Designing a minibinder against a Paenibacillus colicin E3-like ribonuclease domain-containing protein

Target sequence: MKTSTDWTGIPGSKYPLLMALRPTNMRNKNQRIYRDAQGYYYHKDALHSEVEVYDTRGKHLGVKTPEGDWHPKKGQDKRKTLKGII

Starting binder: QKIMSATHRNKEGIVARALMIQNKGKPPKYFLVFLKPGKPQIIVTADSLDELVKLAREKGVDMDEFLEILKAAGSPDAKEFVRLMREVVKKQ

Nothing here was measured in an experiment; all structures and binding effects were computational predictions.

Candidate 1. The binder mutations L19W and I21M were together predicted to be damaging. In the starting design, both positions lay on the binder's second strand, where L19 packed against the target's W7 and P16, and I21 against its T5, W7 and I10. The mutant could not be placed on the target with confidence, so its new contacts were unknown. Tryptophan is much bulkier than leucine, and methionine is more flexible than isoleucine, so either might have spoiled the fit around target W7. The starting sequence remained the working design.

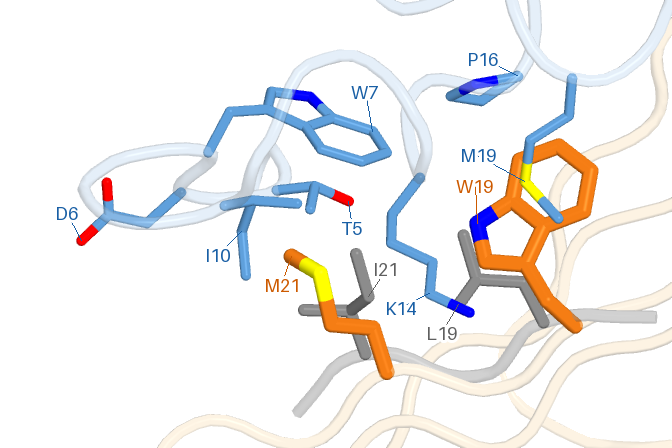
Binder mutations L19W and I21M beside target T5, W7, I10 and P16, with old side chains in gray, new ones in orange and target residues in blue. In every panel, a dashed line is a polar contact in that particular model; a bond that most other predictions lack is treated as absent in the text.

Candidate 2. Pairing I21T with L35F also proved damaging in the prediction, and neither was kept. Binder I21 had rested on target T5, W7 and I10, while L35, on the third strand, had touched target A20. No reliable complex emerged after the change. Threonine keeps the branching of isoleucine but is smaller and carries a hydroxyl, which may have suited that largely nonpolar patch poorly. The larger ring at position 35 could equally have been responsible.

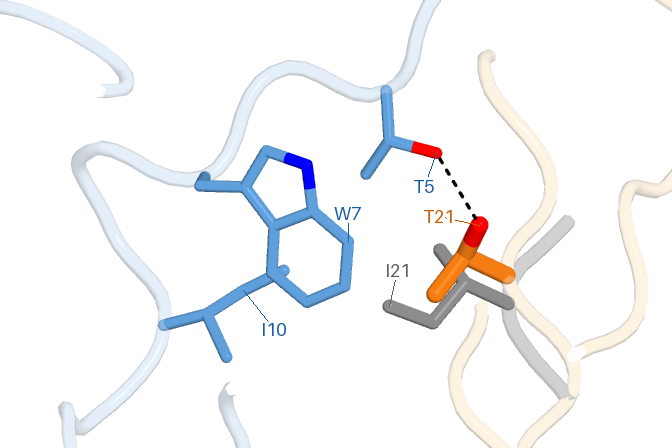
Binder mutation I21T with target T5, W7 and I10.

Candidate 3. I21E and K29R were predicted to be damaging as a pair. The first put a carboxylate where the binder had covered target W7 and I10, and burying a charge without a partner is generally costly. The second preserved the positive charge of a third-strand residue that had hydrogen-bonded to the backbone of target T3. Glutamate seemed the likelier culprit, but the binding mode was too uncertain to show this. The working design was unchanged.

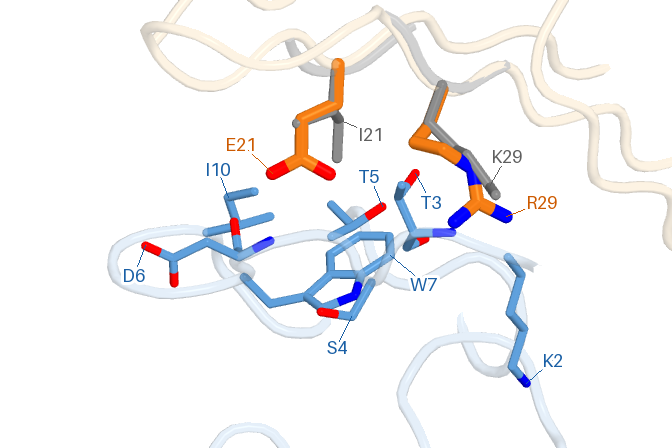
Binder mutations K29R and I21E, overlaid on the earlier design's pose, near target T3, T5, W7 and I10.

Candidate 4. For L19G with N23Y, the computed effect was damaging. Glycine removed the side chain that had packed on target W7 and P16, and it also tends to destabilize strands. Binder N23, in a loop, had lain against target D6 and hydrogen-bonded to its backbone, an arrangement that a large tyrosine might not have reproduced. The model gave no dependable placement for this candidate, and it was set aside.

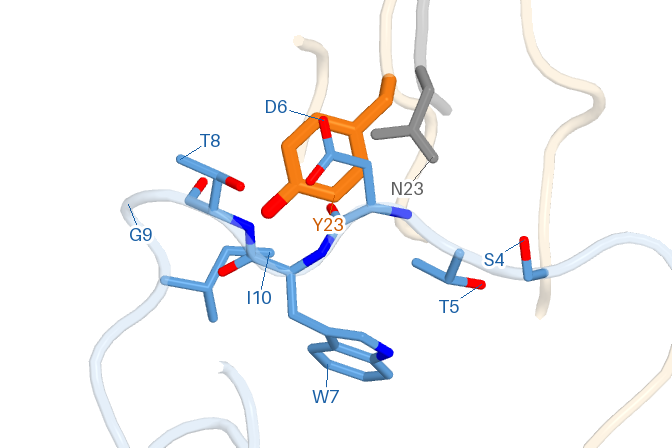
Binder mutation N23Y, overlaid on the earlier design's pose, near target T5, D6 and W7.

Candidate 5. N23E and D62S were together predicted to be advantageous. Like the asparagine before it, binder E23 hydrogen-bonded to the backbone of target D6, but it packed against T5 instead of D6. Glutamate's extra methylene may have let it lie along the threonine while keeping the polar link. Position 62, in another binder loop, had no lasting contact with the target before or after. The interface change made E23 the more obvious explanation, although an indirect contribution from S62 could not be excluded. Both mutations entered the working design.

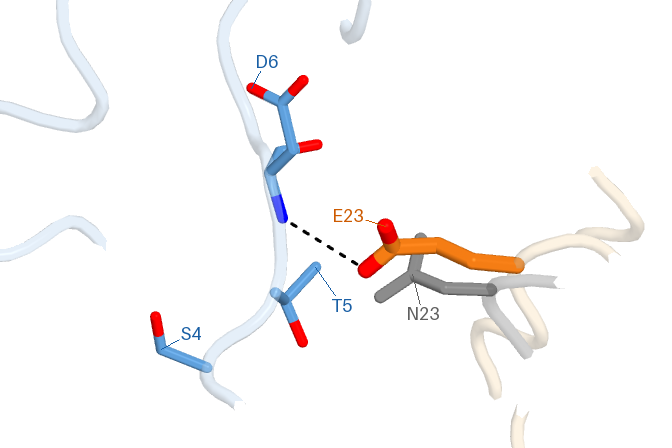
Binder mutation N23E with target S4, T5 and D6.

Candidate 6. The combination of Q1M and I43M was predicted to be severely damaging. Q1, at the binder's N-terminus, only grazed target I10 in the working design, whereas I43, on the fourth strand, packed against target P16. The mutant had no trustworthy bound arrangement. Methionine preserves nonpolar character but lacks the beta branch that makes isoleucine compact and well suited to strands, so a poorer fit against the proline was one possible cause. Both mutations were discarded.

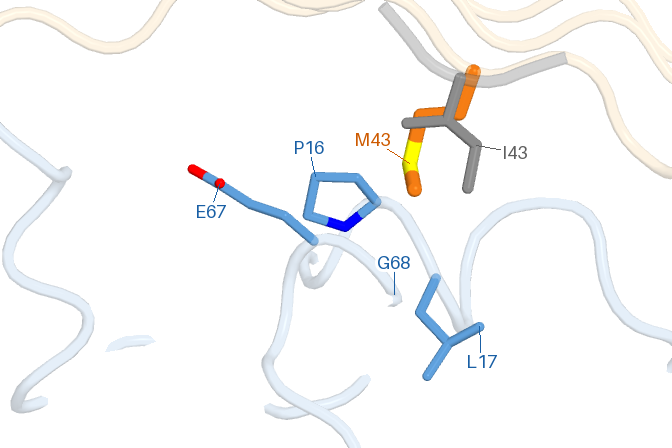
Binder mutation I43M with target P16, L17, E67 and G68.

Candidate 7. E23Y with Q41I came out as strongly damaging in the prediction and was not adopted. Both changed binder loop residues that had hydrogen-bonded to the target's backbone, E23 at D6 and Q41 at L17, and E23 had also packed on target T5. Isoleucine has no side-chain group for hydrogen bonding, and tyrosine holds its hydroxyl at the far end of a rigid ring. Losing either polar anchor might have explained why the binder could no longer be positioned reliably.

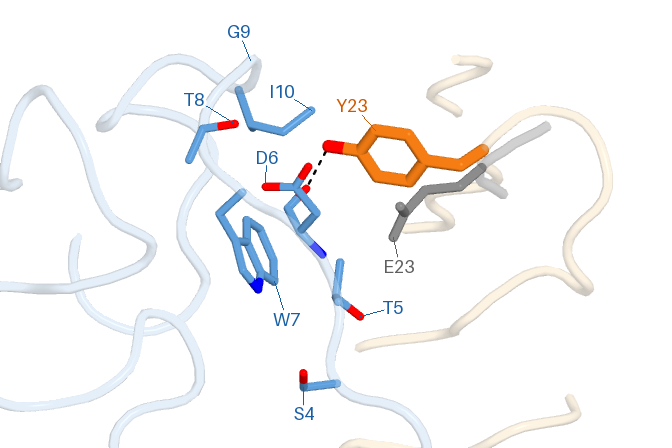
Binder mutation E23Y with target T5, D6, W7 and neighboring residues.

Candidate 8. Introducing L19A and D47E was predicted to be highly damaging, so the working design stood. Binder D47, in a loop, had only brushed target K2, and glutamate retained its charge. L19 had packed directly against target W7 and P16, and alanine's single methyl group would probably have left a gap there. That made position 19 the stronger suspect, though no well-defined complex was available to confirm it.

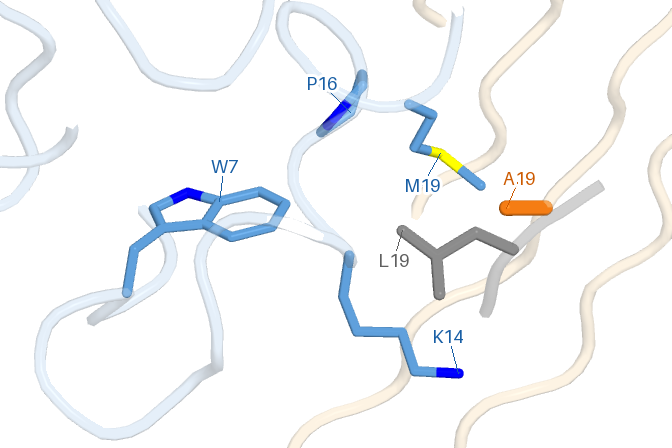
Binder mutation L19A with target W7, K14, P16 and M19.

Candidate 9. A heavily damaging effect was predicted for L19Q with T45R, and neither was carried forward. Glutamine is close to leucine in size, but it would have presented a polar amide to the rings of target W7 and P16. Binder T45, on the fourth strand, had made marginal contact with target E67. An arginine might in principle have paired with that glutamate, but the model found no convincing way to dock the mutant. Larger, smaller and polar replacements for L19 had all fared poorly, suggesting a need for leucine's shape and nonpolar surface, although each had come with a second mutation.

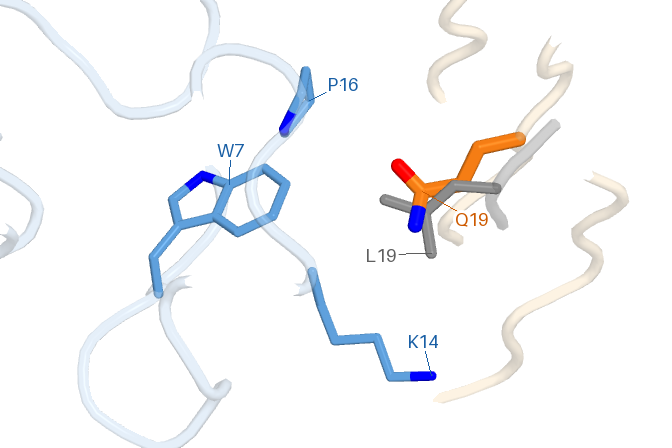
Binder mutation L19Q with target W7, K14 and P16.

Candidate 10. I21T and I43M, combined in one binder, were predicted to be very damaging. Each had appeared earlier with a different partner. Together they altered the isoleucine lying on target T5, W7 and I10 and the one lying on target P16, and the placement of the binder became uncertain. The result was consistent with both isoleucines mattering, but it could not divide the blame. The working design kept both.

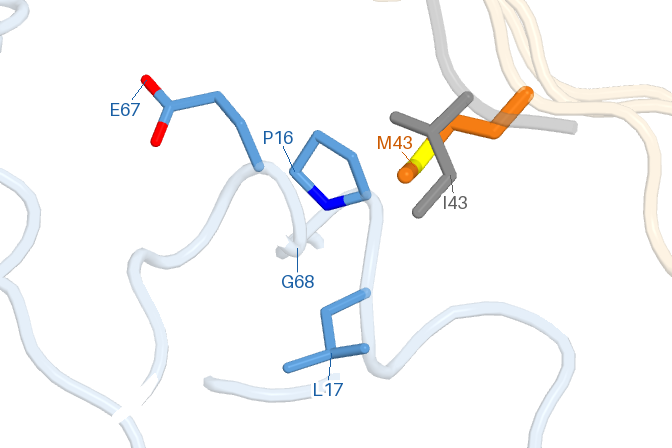
Binder mutation I43M with target P16, L17, E67 and G68.

Candidate 11. The prediction for R17D with V33D was strongly damaging. In the working design, binder R17, on the second strand, hydrogen-bonded to the backbone of target S13 and K14 and packed against K14 and M19. V33, on the third strand, packed against target P16 and M19. An aspartate at position 17 might have been expected to complement the target's lysine, but the pair put negative charge beside a methionine and a proline, and aspartate is also a poor strand former. No credible complex was obtained, and the mutations were dropped.

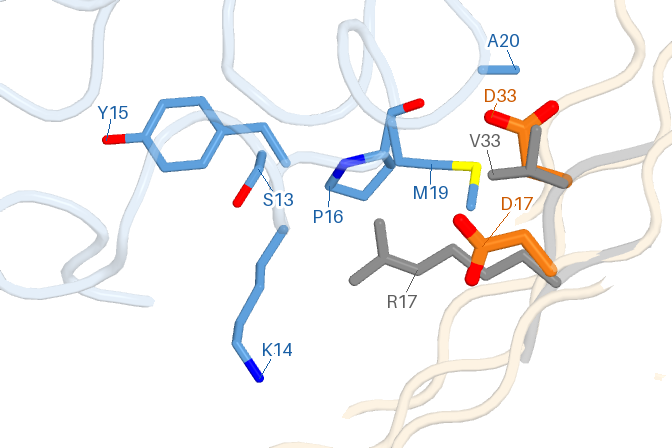
Binder mutations R17D and V33D, overlaid on the earlier design's pose, near target S13, K14, P16 and M19.

Candidate 12. I21V and I43Q were jointly predicted to be severely damaging and were left behind. Valine shortened the side chain facing target T5, W7 and I10 by just one carbon, while glutamine brought a polar group to the position facing target P16. The resulting binding mode was unresolved. Although glutamine was the more drastic change, this candidate gave no assurance that valine could stand in for I21.

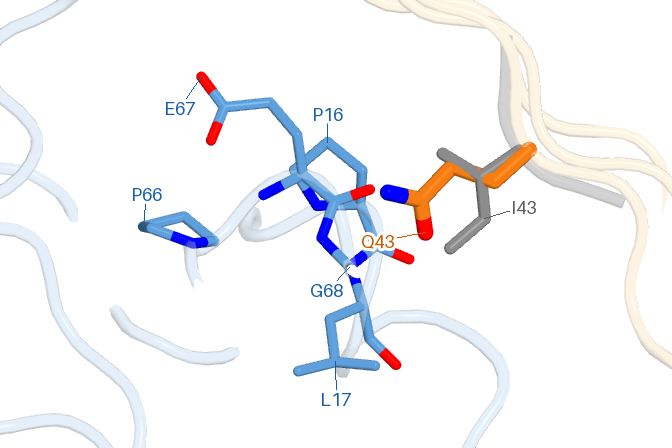
Binder mutation I43Q, overlaid on the earlier design's pose, near target P16, L17 and E67.

Candidate 13. D50E with G74D was predicted to be advantageous. Position 50 lay in the binder's first helix and position 74 in a loop, and neither touched the target consistently before or after mutation. Elsewhere, binder I3 gained packing against target K14. Glutamate generally favors helices more than aspartate does, so an effect through the binder's own fold was conceivable, but the contacts offered no direct explanation. Both mutations joined E23 and S62 in the working design.

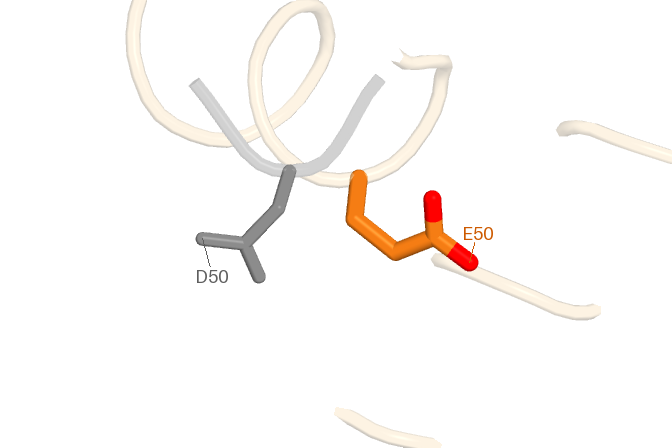
Binder mutation D50E, with no target residue near enough to be drawn.

Candidate 14. Making R17Q and V33I together was predicted to be highly damaging. Binder R17 had hydrogen-bonded to the backbone of target S13 and packed on M19, while sitting near the like charge of target K14. Glutamine removed that charge, yet the mutant could not be docked with any certainty. V33 had fitted against target P16 and M19, and the extra carbon of isoleucine may have crowded them, although an effect of the glutamine remained possible. The working design did not change.

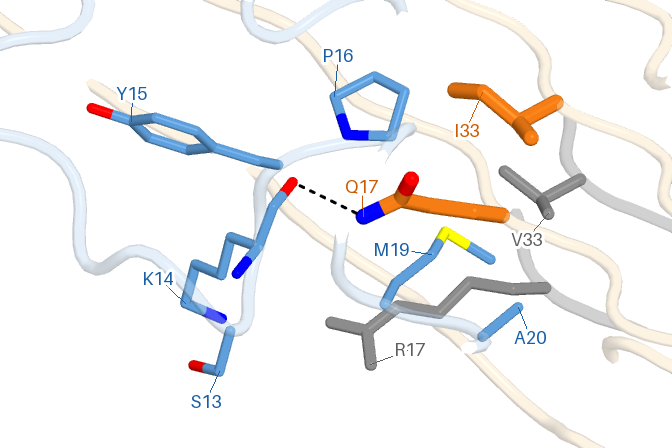
Binder mutations R17Q and V33I with target S13, K14, P16 and M19.

Candidate 15. Q41M and I43L had a strongly damaging predicted effect and were not retained. Methionine could not be expected to reproduce the hydrogen bond from binder Q41 to the backbone of target L17. Leucine matched the size of I43, which by then packed on target P16 and E67, but branched at a different carbon. Once again the model settled on no reliable complex. Methionine, glutamine and leucine at position 43 had all appeared in poor candidates, hinting that isoleucine's particular shape mattered.

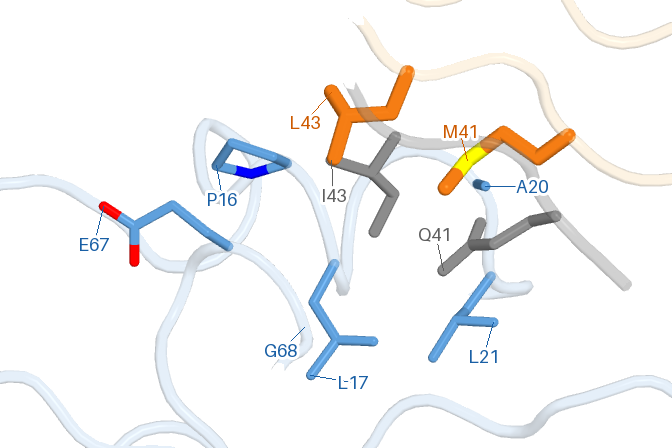
Binder mutations I43L and Q41M with target P16, L17, A20 and E67.

Candidate 16. I14T with R17A was predicted to be strongly advantageous, and both passed into the working design. Binder position 14, on the second strand, made no persistent target contact in either form. A17 still packed on target M19, but arginine's hydrogen bond to the S13 backbone was gone, as was its positive charge beside target K14. The packing of binder I3 on K14 and of binder V33 on M19 was also lost, so the improvement came despite those losses. Relief of charge repulsion may have helped, but the aspartate and glutamine candidates had removed the positive charge too. Either their accompanying V33 mutations had outweighed that benefit, or a small nonpolar residue suited the site beside M19 better. A contribution from T14 could not be separated out.

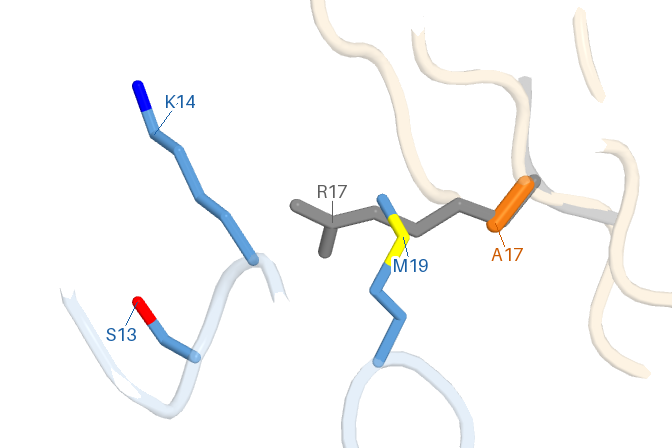
Binder mutation R17A with target S13, K14 and M19.

Candidate 17. E23K together with F31Y was predicted to be damaging. Binder K23 made no stable contact, giving up glutamate's packing on target T5 and its hydrogen bond to the D6 backbone. On the third strand, Y31 kept phenylalanine's packing on target W7 and P16 and also reached E67. The binder shifted as a whole: its A18 came onto target M19 and its M20 onto W7 and P16, while V15 lost target A20, A17 lost M19 and L19 lost W7. Losing the loop anchor or accommodating the tyrosine hydroxyl could have prompted this movement, and the new contacts apparently did not compensate. Neither mutation was kept.

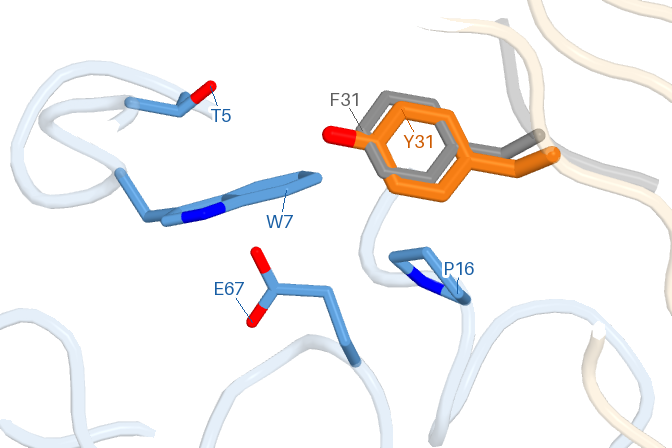
Binder mutation F31Y with target T5, W7, P16 and E67.

The best design overall was candidate 16, which carried I14T, R17A, N23E, D50E, D62S and G74D. It was predicted to be a large improvement on the starting binder, and its interface was modelled with confidence.

Final binder: QKIMSATHRNKEGTVAAALMIQEKGKPPKYFLVFLKPGKPQIIVTADSLEELVKLAREKGVSMDEFLEILKAADSPDAKEFVRLMREVVKKQ

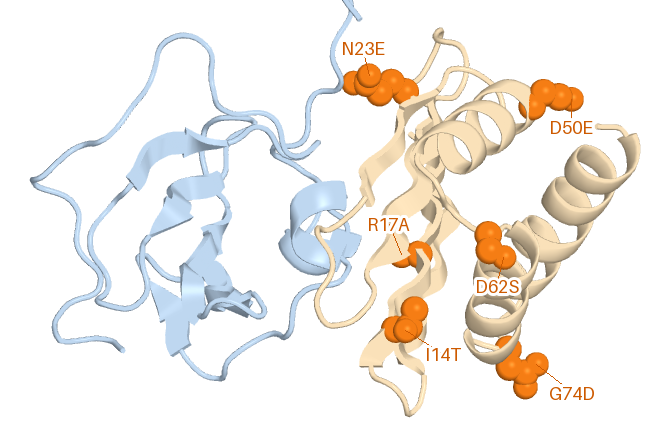
The whole final complex, with the target in pale blue, the binder in pale orange and side chains that differ from the start as orange spheres.

The predictions favored a binder that covered target W7 and P16 with closely fitting nonpolar side chains from its strands. Binder L19 and F31 contacted both residues, I21 spanned target T5, W7 and I10, and V33 and I43 lay on P16, with I43 also touching E67. Around them, binder I3 packed on target I10, V15 and L35 on A20, and A17 and L19 on M19. Position 17 did best with a small, uncharged side chain, and position 23 with glutamate.

The predictions also favored polar residues that reached the target's backbone: binder E23 to D6, K29 to T3 and Q41 to L17. Binder R9 hydrogen-bonded to the backbone of target A20 and packed against R22 despite their like charges, though it was never varied. The changes to avoid were added polarity or altered size and branching at binder positions 19, 21, 33 and 43, nonpolar replacements for Q41, tyrosine or lysine at position 23, and probably positive charge beside target K14. Because every candidate carried paired mutations, these preferences were inferences from the overall pattern.